# Redesigning a nanobody against a cyanobacterial TPR protein

The starting design was a 120-residue nanobody set against the helices of a tetratricopeptide TPR_1 repeat-containing protein from Nostocales.

Target sequence, possibly a single domain: MGDDQAAIADYNQALKINPNSDLAYKNRGVARSALGDKQGAIADYNQALKINPNDAEAYGNRGNARFALGDKQGAIADWKKAADLFREQGKTRLYQKALDLIRDLETSSLK

Starting nanobody: QVQLQESGGGLVQAGGSLRLSCAASGSFLRFNARGWYRQAPGKEREFVAGISVEGSTRYADSVKGRFTISRDNDTVYLQMNSLKPEDTAVYYCAAANVFSGPGPGFYEYWGQGTQVTVSS

Structure prediction before any mutation:
């Protein structure tokens, strides 16, 4: 809502101070996605993942944004990467969330 | 689609307790980050409490120690103890389809709200 726009301004300022902050890119991506800017969110997740390629949450969130834009293949690839990383990190509920998203999308596609 | 429904609001005396519930439907929501917001008349909506997919919680300073967020699969609860007239507001449950922890909540899905009124 309006709070998401104010948060984007805060992350923009944080990125002026430290343009190498994977957390600021990831968090701005989440805010952009919530405002409907799925393409801007993906760009921010791409930057977060360039800085930290092992950020399972950023892969998962990029998958969500890709799915929202109709890129089902890209969404599944991102959710699979997130699942692998969450499993390695012992984050069982997030691992299951990624698997459930993949299963739900694949089930809707299967005939 | 994602649907959220609050219940448990009502009128309560100061010092009393209420428990709000938020039921959710949709396959993606049972693992989403969830939260509670409130809006008093004439004021901006404000964050109250959040719970992550993995169960980590956070609270606004104004409710810390008095309110407890919890979840049971797709249902999220807000236990509100030691209620004050200042807690009077419409309470909204919210959800986000994100893999993030309980950091700043950017919620995409909102319930209709339930009124909580705390009389002096």
């Amino acid at each position: 809502m309006g709070d998401d726009q104010a948060a984007i301004a805060d992350y923009n300022q944080a990125l002026k101070i430290n343009p190498n902050s994977d957390l600021a890119y990831k968090n701005r991506g989440v805010a952009r996605s919530a405002l409907g800017d799925k393409q801007g969110a993906i760009a921010d997740y791409n930057q977060a993942l360039k800085i930290n390629p092992n950020d399972a949450e950023a892969y998962g969130n990029r998958g969500n944004a890709r799915f929202a834009l109709g890129d089902k293949q890209g969404a599944i690839a991102d959710w699979k990467k997130a699942a692998d990383l969450f499993r390695e990190q012992g984050k069982t509920r997030l691992y299951q969330k990624a698997l459930d998203l993949i299963r739900d999308l694949e089930t809707s596609s299967l005939k | 689609q994602v649907q959220l429904q609050e219940s448990g609001g009502g009128l309560v005396q100061a010092g009393g307790s209420l428990r709000l519930s938020c039921a959710a439907s949709g396959s993606f929501l049972r693992f989403n980050a969830r939260g509670w917001y409130r809006q008093a008349p004439g004021k901006e909506r404000e964050f109250v409490a959040g719970i992550s997919v993995e169960g980590s919680t956070r609270y606004a300073d104004s409710v810390k120690g008095r309110f407890t967020i919890s979840r049971d699969n797709d249902t999220v609860y807000l236990q509100m103890n030691s209620l004050k007239p200042e807690d009077t507001a419409v309470y909204y449950c919210a959800a986000a389809n994100v893999f993030s922890g309980p950091g700043p909540g950017f919620y995409e899905y909102w319930g209709q709200g339930t009124q909580v009124t705390v009389s002096s």

Numbering runs sequentially along each chain, without an antibody scheme. Structures and binding outcomes alike came from computation, so they are plausible estimates rather than measurements.

In the binder's CDR3 loop, F99 sat among target residues including N61, W79, F86 and L94. F106 lay against target A7, Y11, V30 and A31, and E108 formed a salt bridge with target K38. CDR1 met the helix around target K97, while CDR2 touched target K91, R93 and L94.

## Round 1: F106G

Given F106G, the model expected improved binding, and this became the running best. Losing the ring removed its CDR3 packing, but the glycine backbone hydrogen-bonded to target D4. Glycine's flexibility may have let the loop settle more comfortably, outweighing contacts lost elsewhere with target K91 and K97.

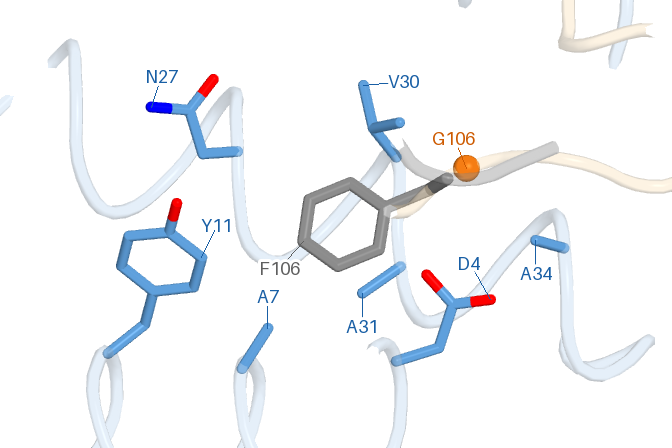
F106G near target D4, Y11 and V30, with the old side chain gray, the new orange and target residues blue. Throughout, dashed lines are the polar contacts of just the one model drawn; a bond that most other predictions lack is treated as absent in the text.

## Round 2: R30S

Against the target, R30S was predicted to perform on par with the running best, and it was not kept. CDR1's R30, by now paired with target D104, gave way to a serine that only grazed the surface. That salt bridge appeared dispensable, or new packing between binder N32 and target L94 compensated.

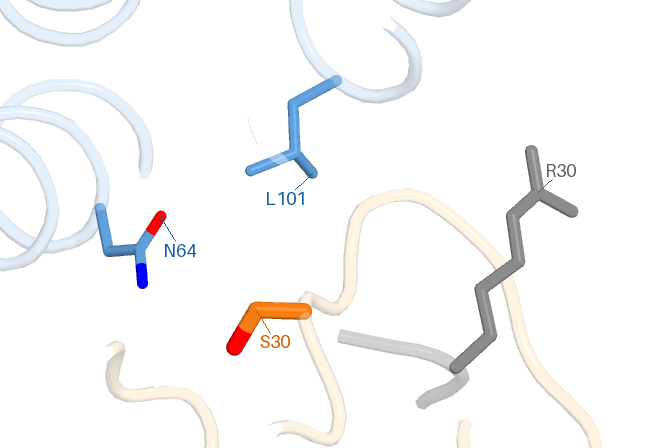
R30S near target N64 and L101, with the old binder overlaid on the new pose.

## Round 3: F99L+G106Y

Computed against the running best, F99L+G106Y was strongly negative for binding and was dropped. Leucine retained target E57 and F86 but lost G60 and A98, while tyrosine traded the hydrogen bond to target D4 for packing against A7. An underfilled pocket, a stiffer CDR3 or both could have been responsible.

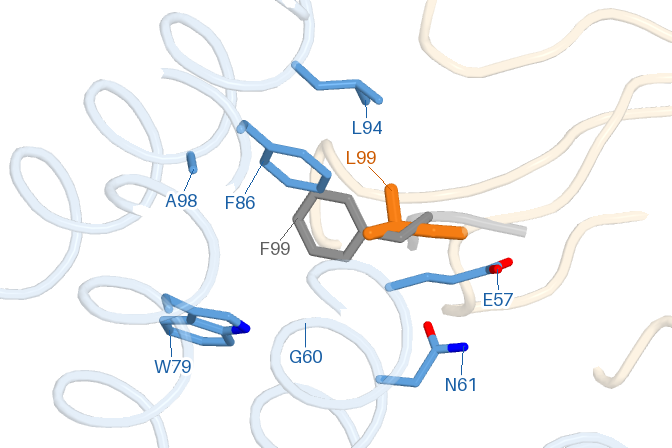
F99L among target E57, G60, F86 and A98.

## Round 4: F28R+S100W

Our model estimated that F28R+S100W diminished binding, so neither was kept. In CDR1, arginine lost the ring's contact with target F67 and formed a salt bridge with target D104, but lay near the like-charged target R103. CDR3's new tryptophan reached target N27 and V30. Repulsion or lost aromatic packing may have outweighed these gains.

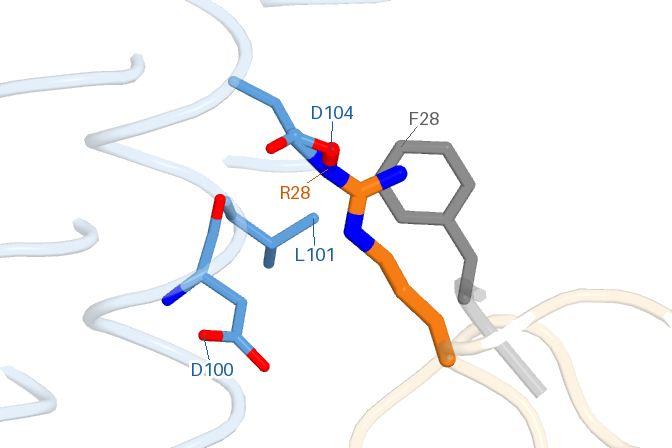
F28R near target D100, L101 and D104, with the old binder superimposed.

## Round 5: E54D+N97A

Incorporating E54D+N97A was predicted to reduce affinity sharply, and the pair was discarded. CDR2's E54 had rested against target L94, and CDR3's N97 had brushed target N64. Both side chains became shorter, but the variant could not be placed reliably, leaving the cause unresolved.

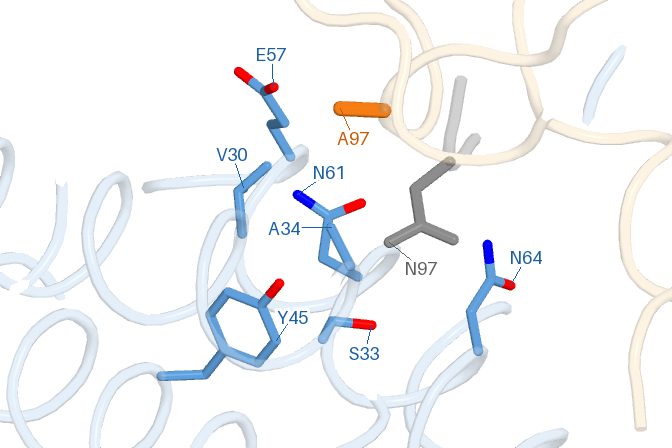
N97A near target Y45, N61 and N64.

## Round 6: V53I+S100K

Given V53I+S100K, the model expected stronger binding, and both were carried forward. In CDR2, isoleucine kept valine's contacts with target L94 and K97, and a backbone hydrogen bond replaced the packing against target R93. K100 skimmed target V30, where serine had made no lasting contact. The larger hydrophobic residue at 53 may have fitted better, though neither change was tested alone.

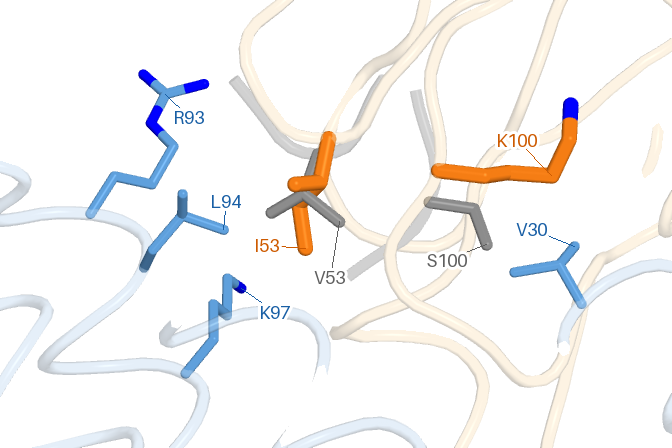
V53I+S100K with target V30, R93, L94 and K97.

## Round 7: F28D

The F28D variant was predicted to perform worse than the running best and was set aside. Phenylalanine had leaned on target F67 and L101, whereas aspartate found no stable partner. Together with round 4, this suggested that the patch prefers a hydrophobic residue to either charge.

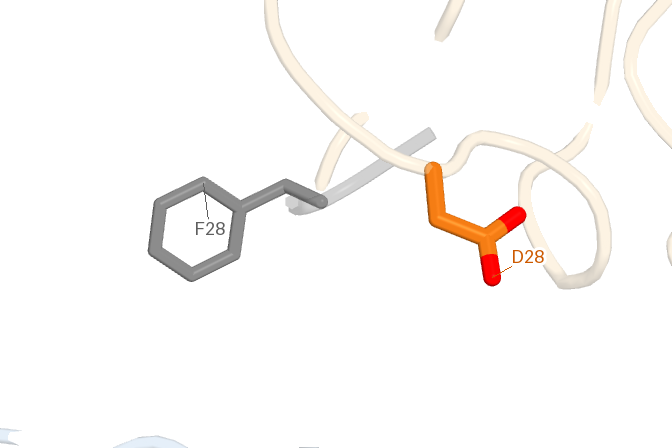
F28D with the old binder overlaid and no target residue near enough to draw.

## Round 8: G103R

The computed outcome for G103R was flat for binding, leaving the running best unchanged. Neither residue engaged the target consistently from this CDR3 position, which probably explains the tolerance.

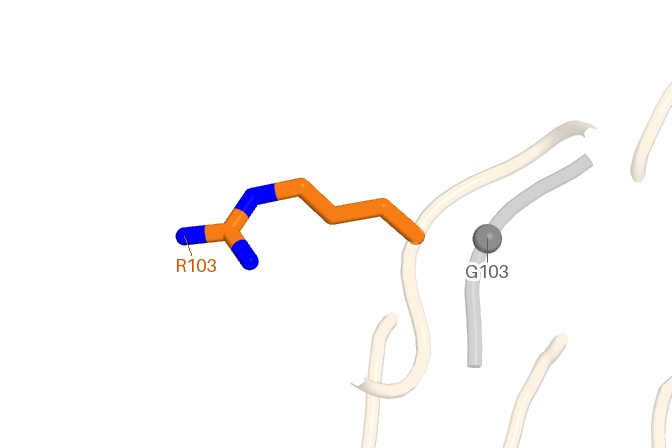
G103R, with no target residue close enough to show.

## Round 9: F31Y+A33P

Our model estimated that F31Y+A33P greatly weakened binding, and the pair was dropped. Tyrosine preserved CDR1's packing against target K97 and added a hydrogen bond to target D100, while position 33 stayed out of contact. Despite other new CDR1 hydrogen bonds, CDR2 lost packing and framework Y37 lost its bond to target D3. Proline may have distorted the loop and shifted the binder.

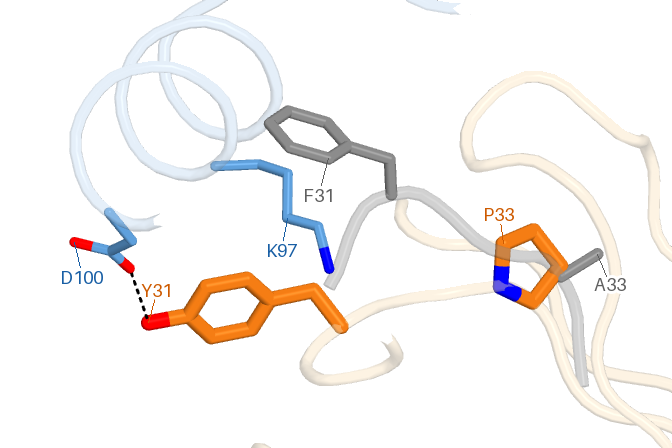
F31Y+A33P near target K97 and D100, with the old binder superimposed.

## Round 10: N97K+F99A

Incorporating N97K+F99A was expected to cut affinity severely, so it was not kept. The original residues had made backbone hydrogen bonds to target N64 and N61, and F99 had filled the pocket beside target F86. No trustworthy pose emerged afterwards. Emptying the pocket was a plausible cause, although the lysine may have contributed.

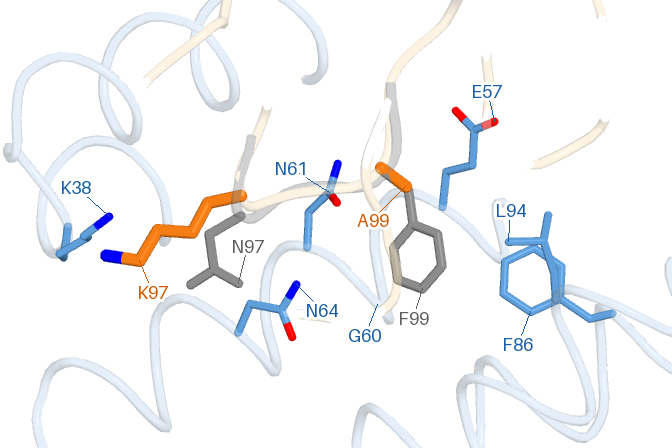
N97K+F99A among target N61, N64, F86 and L94.

## Round 11: S27R+E108N

Given S27R+E108N, the model expected much weaker binding, and the running best stood. CDR1 position 27 had no persistent contact before or after. Neutral N108 lost the salt bridge to target K38, and binder V98 came away from target V30 and N61. The missing charge pair seemed the likelier cause, but was not isolated.

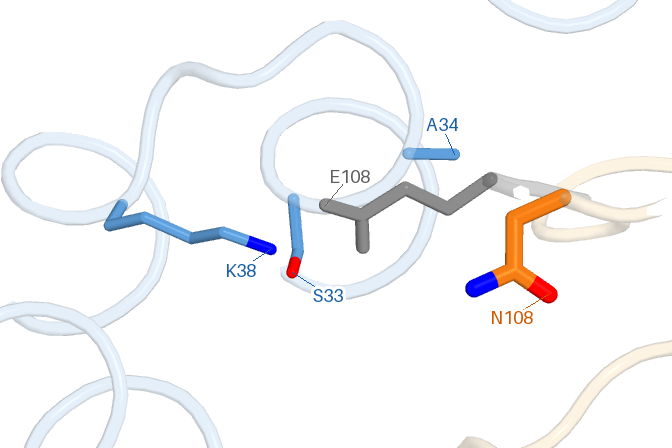
E108N beside target S33, A34 and K38.

## Round 12: F31L+G106R

Against the target, F31L+G106R was predicted to fare far worse than the running best and was discarded. F31 had lain against target K97, and G106 had bonded to target D4, but the variant's placement was too uncertain to read contacts from. As in round 3, a bulky residue at 106 may have disrupted CDR3.

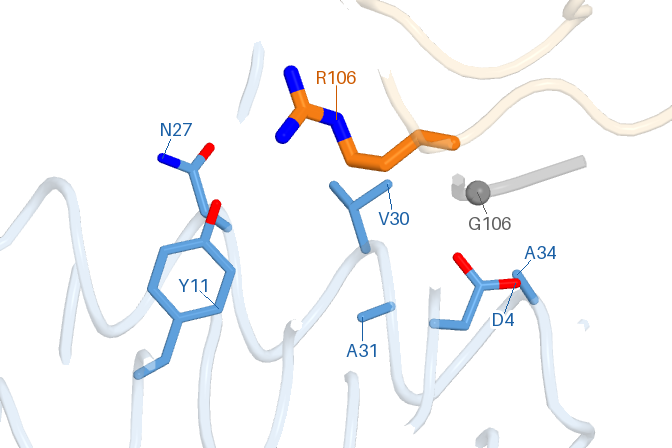
G106R near target D4, Y11 and V30.

## Round 13: K100L+P104S

Computed against the running best, K100L+P104S was heavily negative for binding and went no further. Leucine pressed more closely against target V30, but serine lost proline's light touch on target D3, and binder Y37 lost its hydrogen bond there. Proline's rigidity may have supported CDR3, though the leucine could also have hurt.

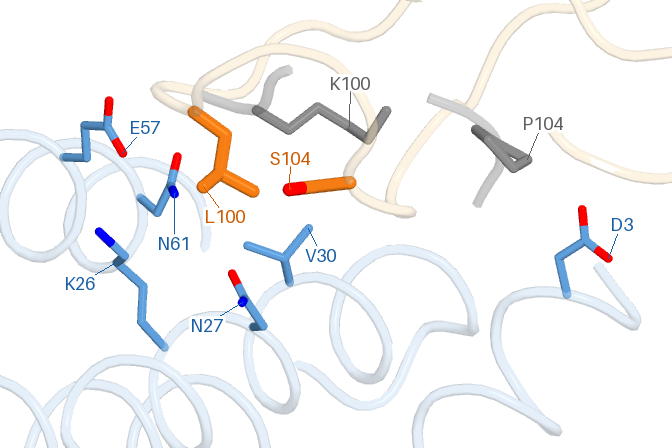
K100L+P104S with target D3, N27 and V30.

## Round 14: F99L+G105A

Our model estimated that F99L+G105A diminished binding, and neither was retained. Leucine kept the backbone bond to target N61 but lost packing with target G60, N61 and L94. Alanine sat more firmly against target D4 than glycine had, apparently too little to offset a less well filled pocket.

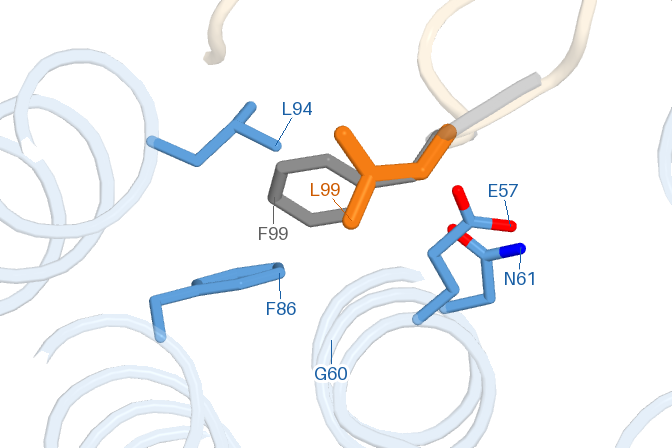
F99L among target G60, N61, F86 and L94.

## Round 15: K100I

Incorporating K100I was predicted to reduce affinity, so lysine stayed. Isoleucine made fuller contact with target V30, so the contacts did not explain the loss. Lysine's charge or flexibility may have suited this loop position better.

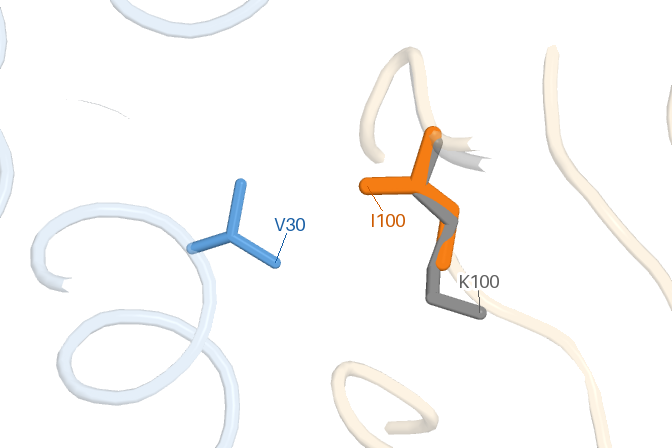
K100I beside target V30.

## Round 16: F31Y+N32L

Given F31Y+N32L, the model expected improved binding, and this became the running best. Y31 touched target K97 more lightly than phenylalanine had, while L32 just reached it from a previously unengaged position. These faint contacts did not account for the gain. F31Y had also appeared in round 9, suggesting that its companion change in CDR1 mattered.

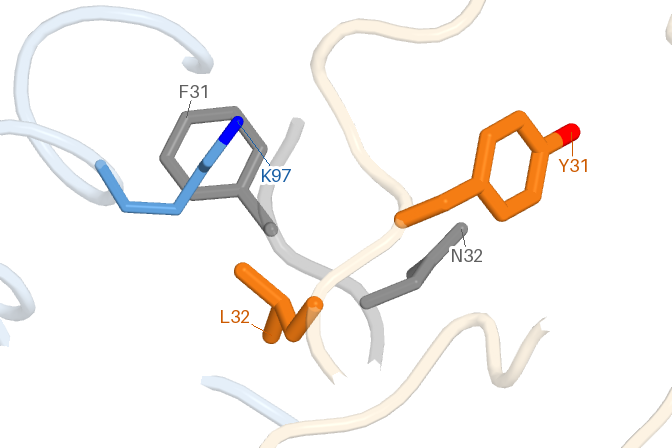
F31Y+N32L beside target K97, with the old binder overlaid.

## Round 17: G55R+F99L

The G55R+F99L variant was predicted to perform worse than the running best and was not kept. In CDR2, arginine replaced an unengaged glycine and brought positive charge near target R93. Leucine touched target W79 but gave up several pocket contacts, including target L94, K97 and L101. Both repulsion and poorer filling were plausible causes.

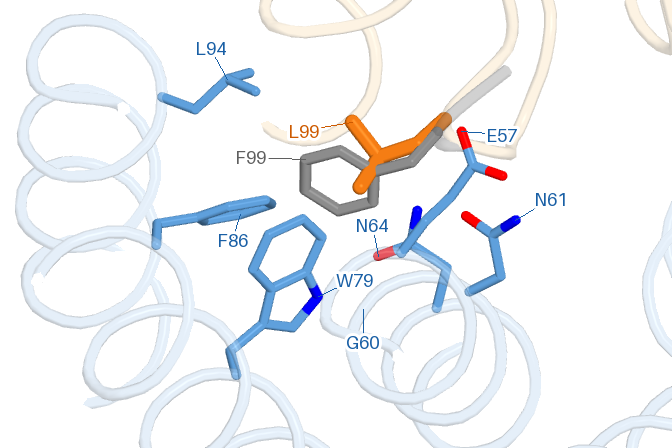
F99L among target E57, W79, F86 and L94.

## The final design: F31Y+N32L+V53I+S100K+F106G

The overall best came from round 16. Its predicted binding was far better than the starting design's, with moderate confidence in the modelled interface.

Final sequence: QVQLQESGGGLVQAGGSLRLSCAASGSFLRYLARGWYRQAPGKEREFVAGISIEGSTRYADSVKGRFTISRDNDTVYLQMNSLKPEDTAVYYCAAANVFKGPGPGGYEYWGQGTQVTVSS

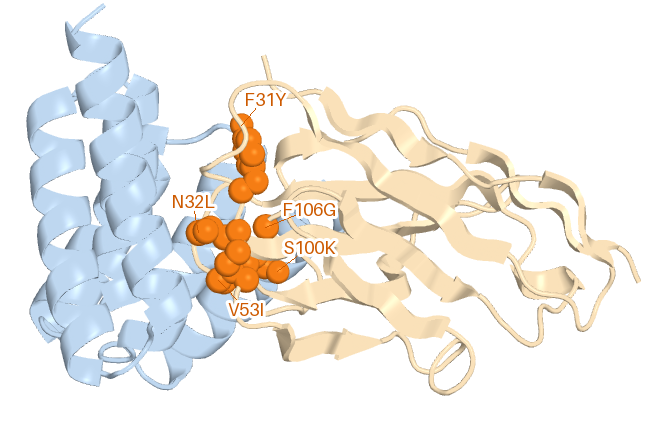
The final complex, with the target pale blue, the binder pale orange and side chains changed from the start as orange spheres.

## What this target wants

The predictions favored an interface centred on CDR3, with phenylalanine at 99 filling the pocket around target G60, F86 and L94. Around it, N97 bonded through its backbone to target N64, hydrophobic V98 covered target V30, glycine at 106 reached target D4, and acidic E108 paired with target K38. Further support came from I53 and E54 against target L94 and from Y37 bonding to target D3. The model also preferred phenylalanine at 28, lysine over isoleucine at 100, and Y31 with L32 as a pair.

The predictions argued against charge at 28, smaller residues at 99, bulk at 106, a neutral residue at 108, proline at 33 and positive charge beside the target's arginines, although most of that evidence came from paired changes. Extra contact alone did not reliably improve predicted binding.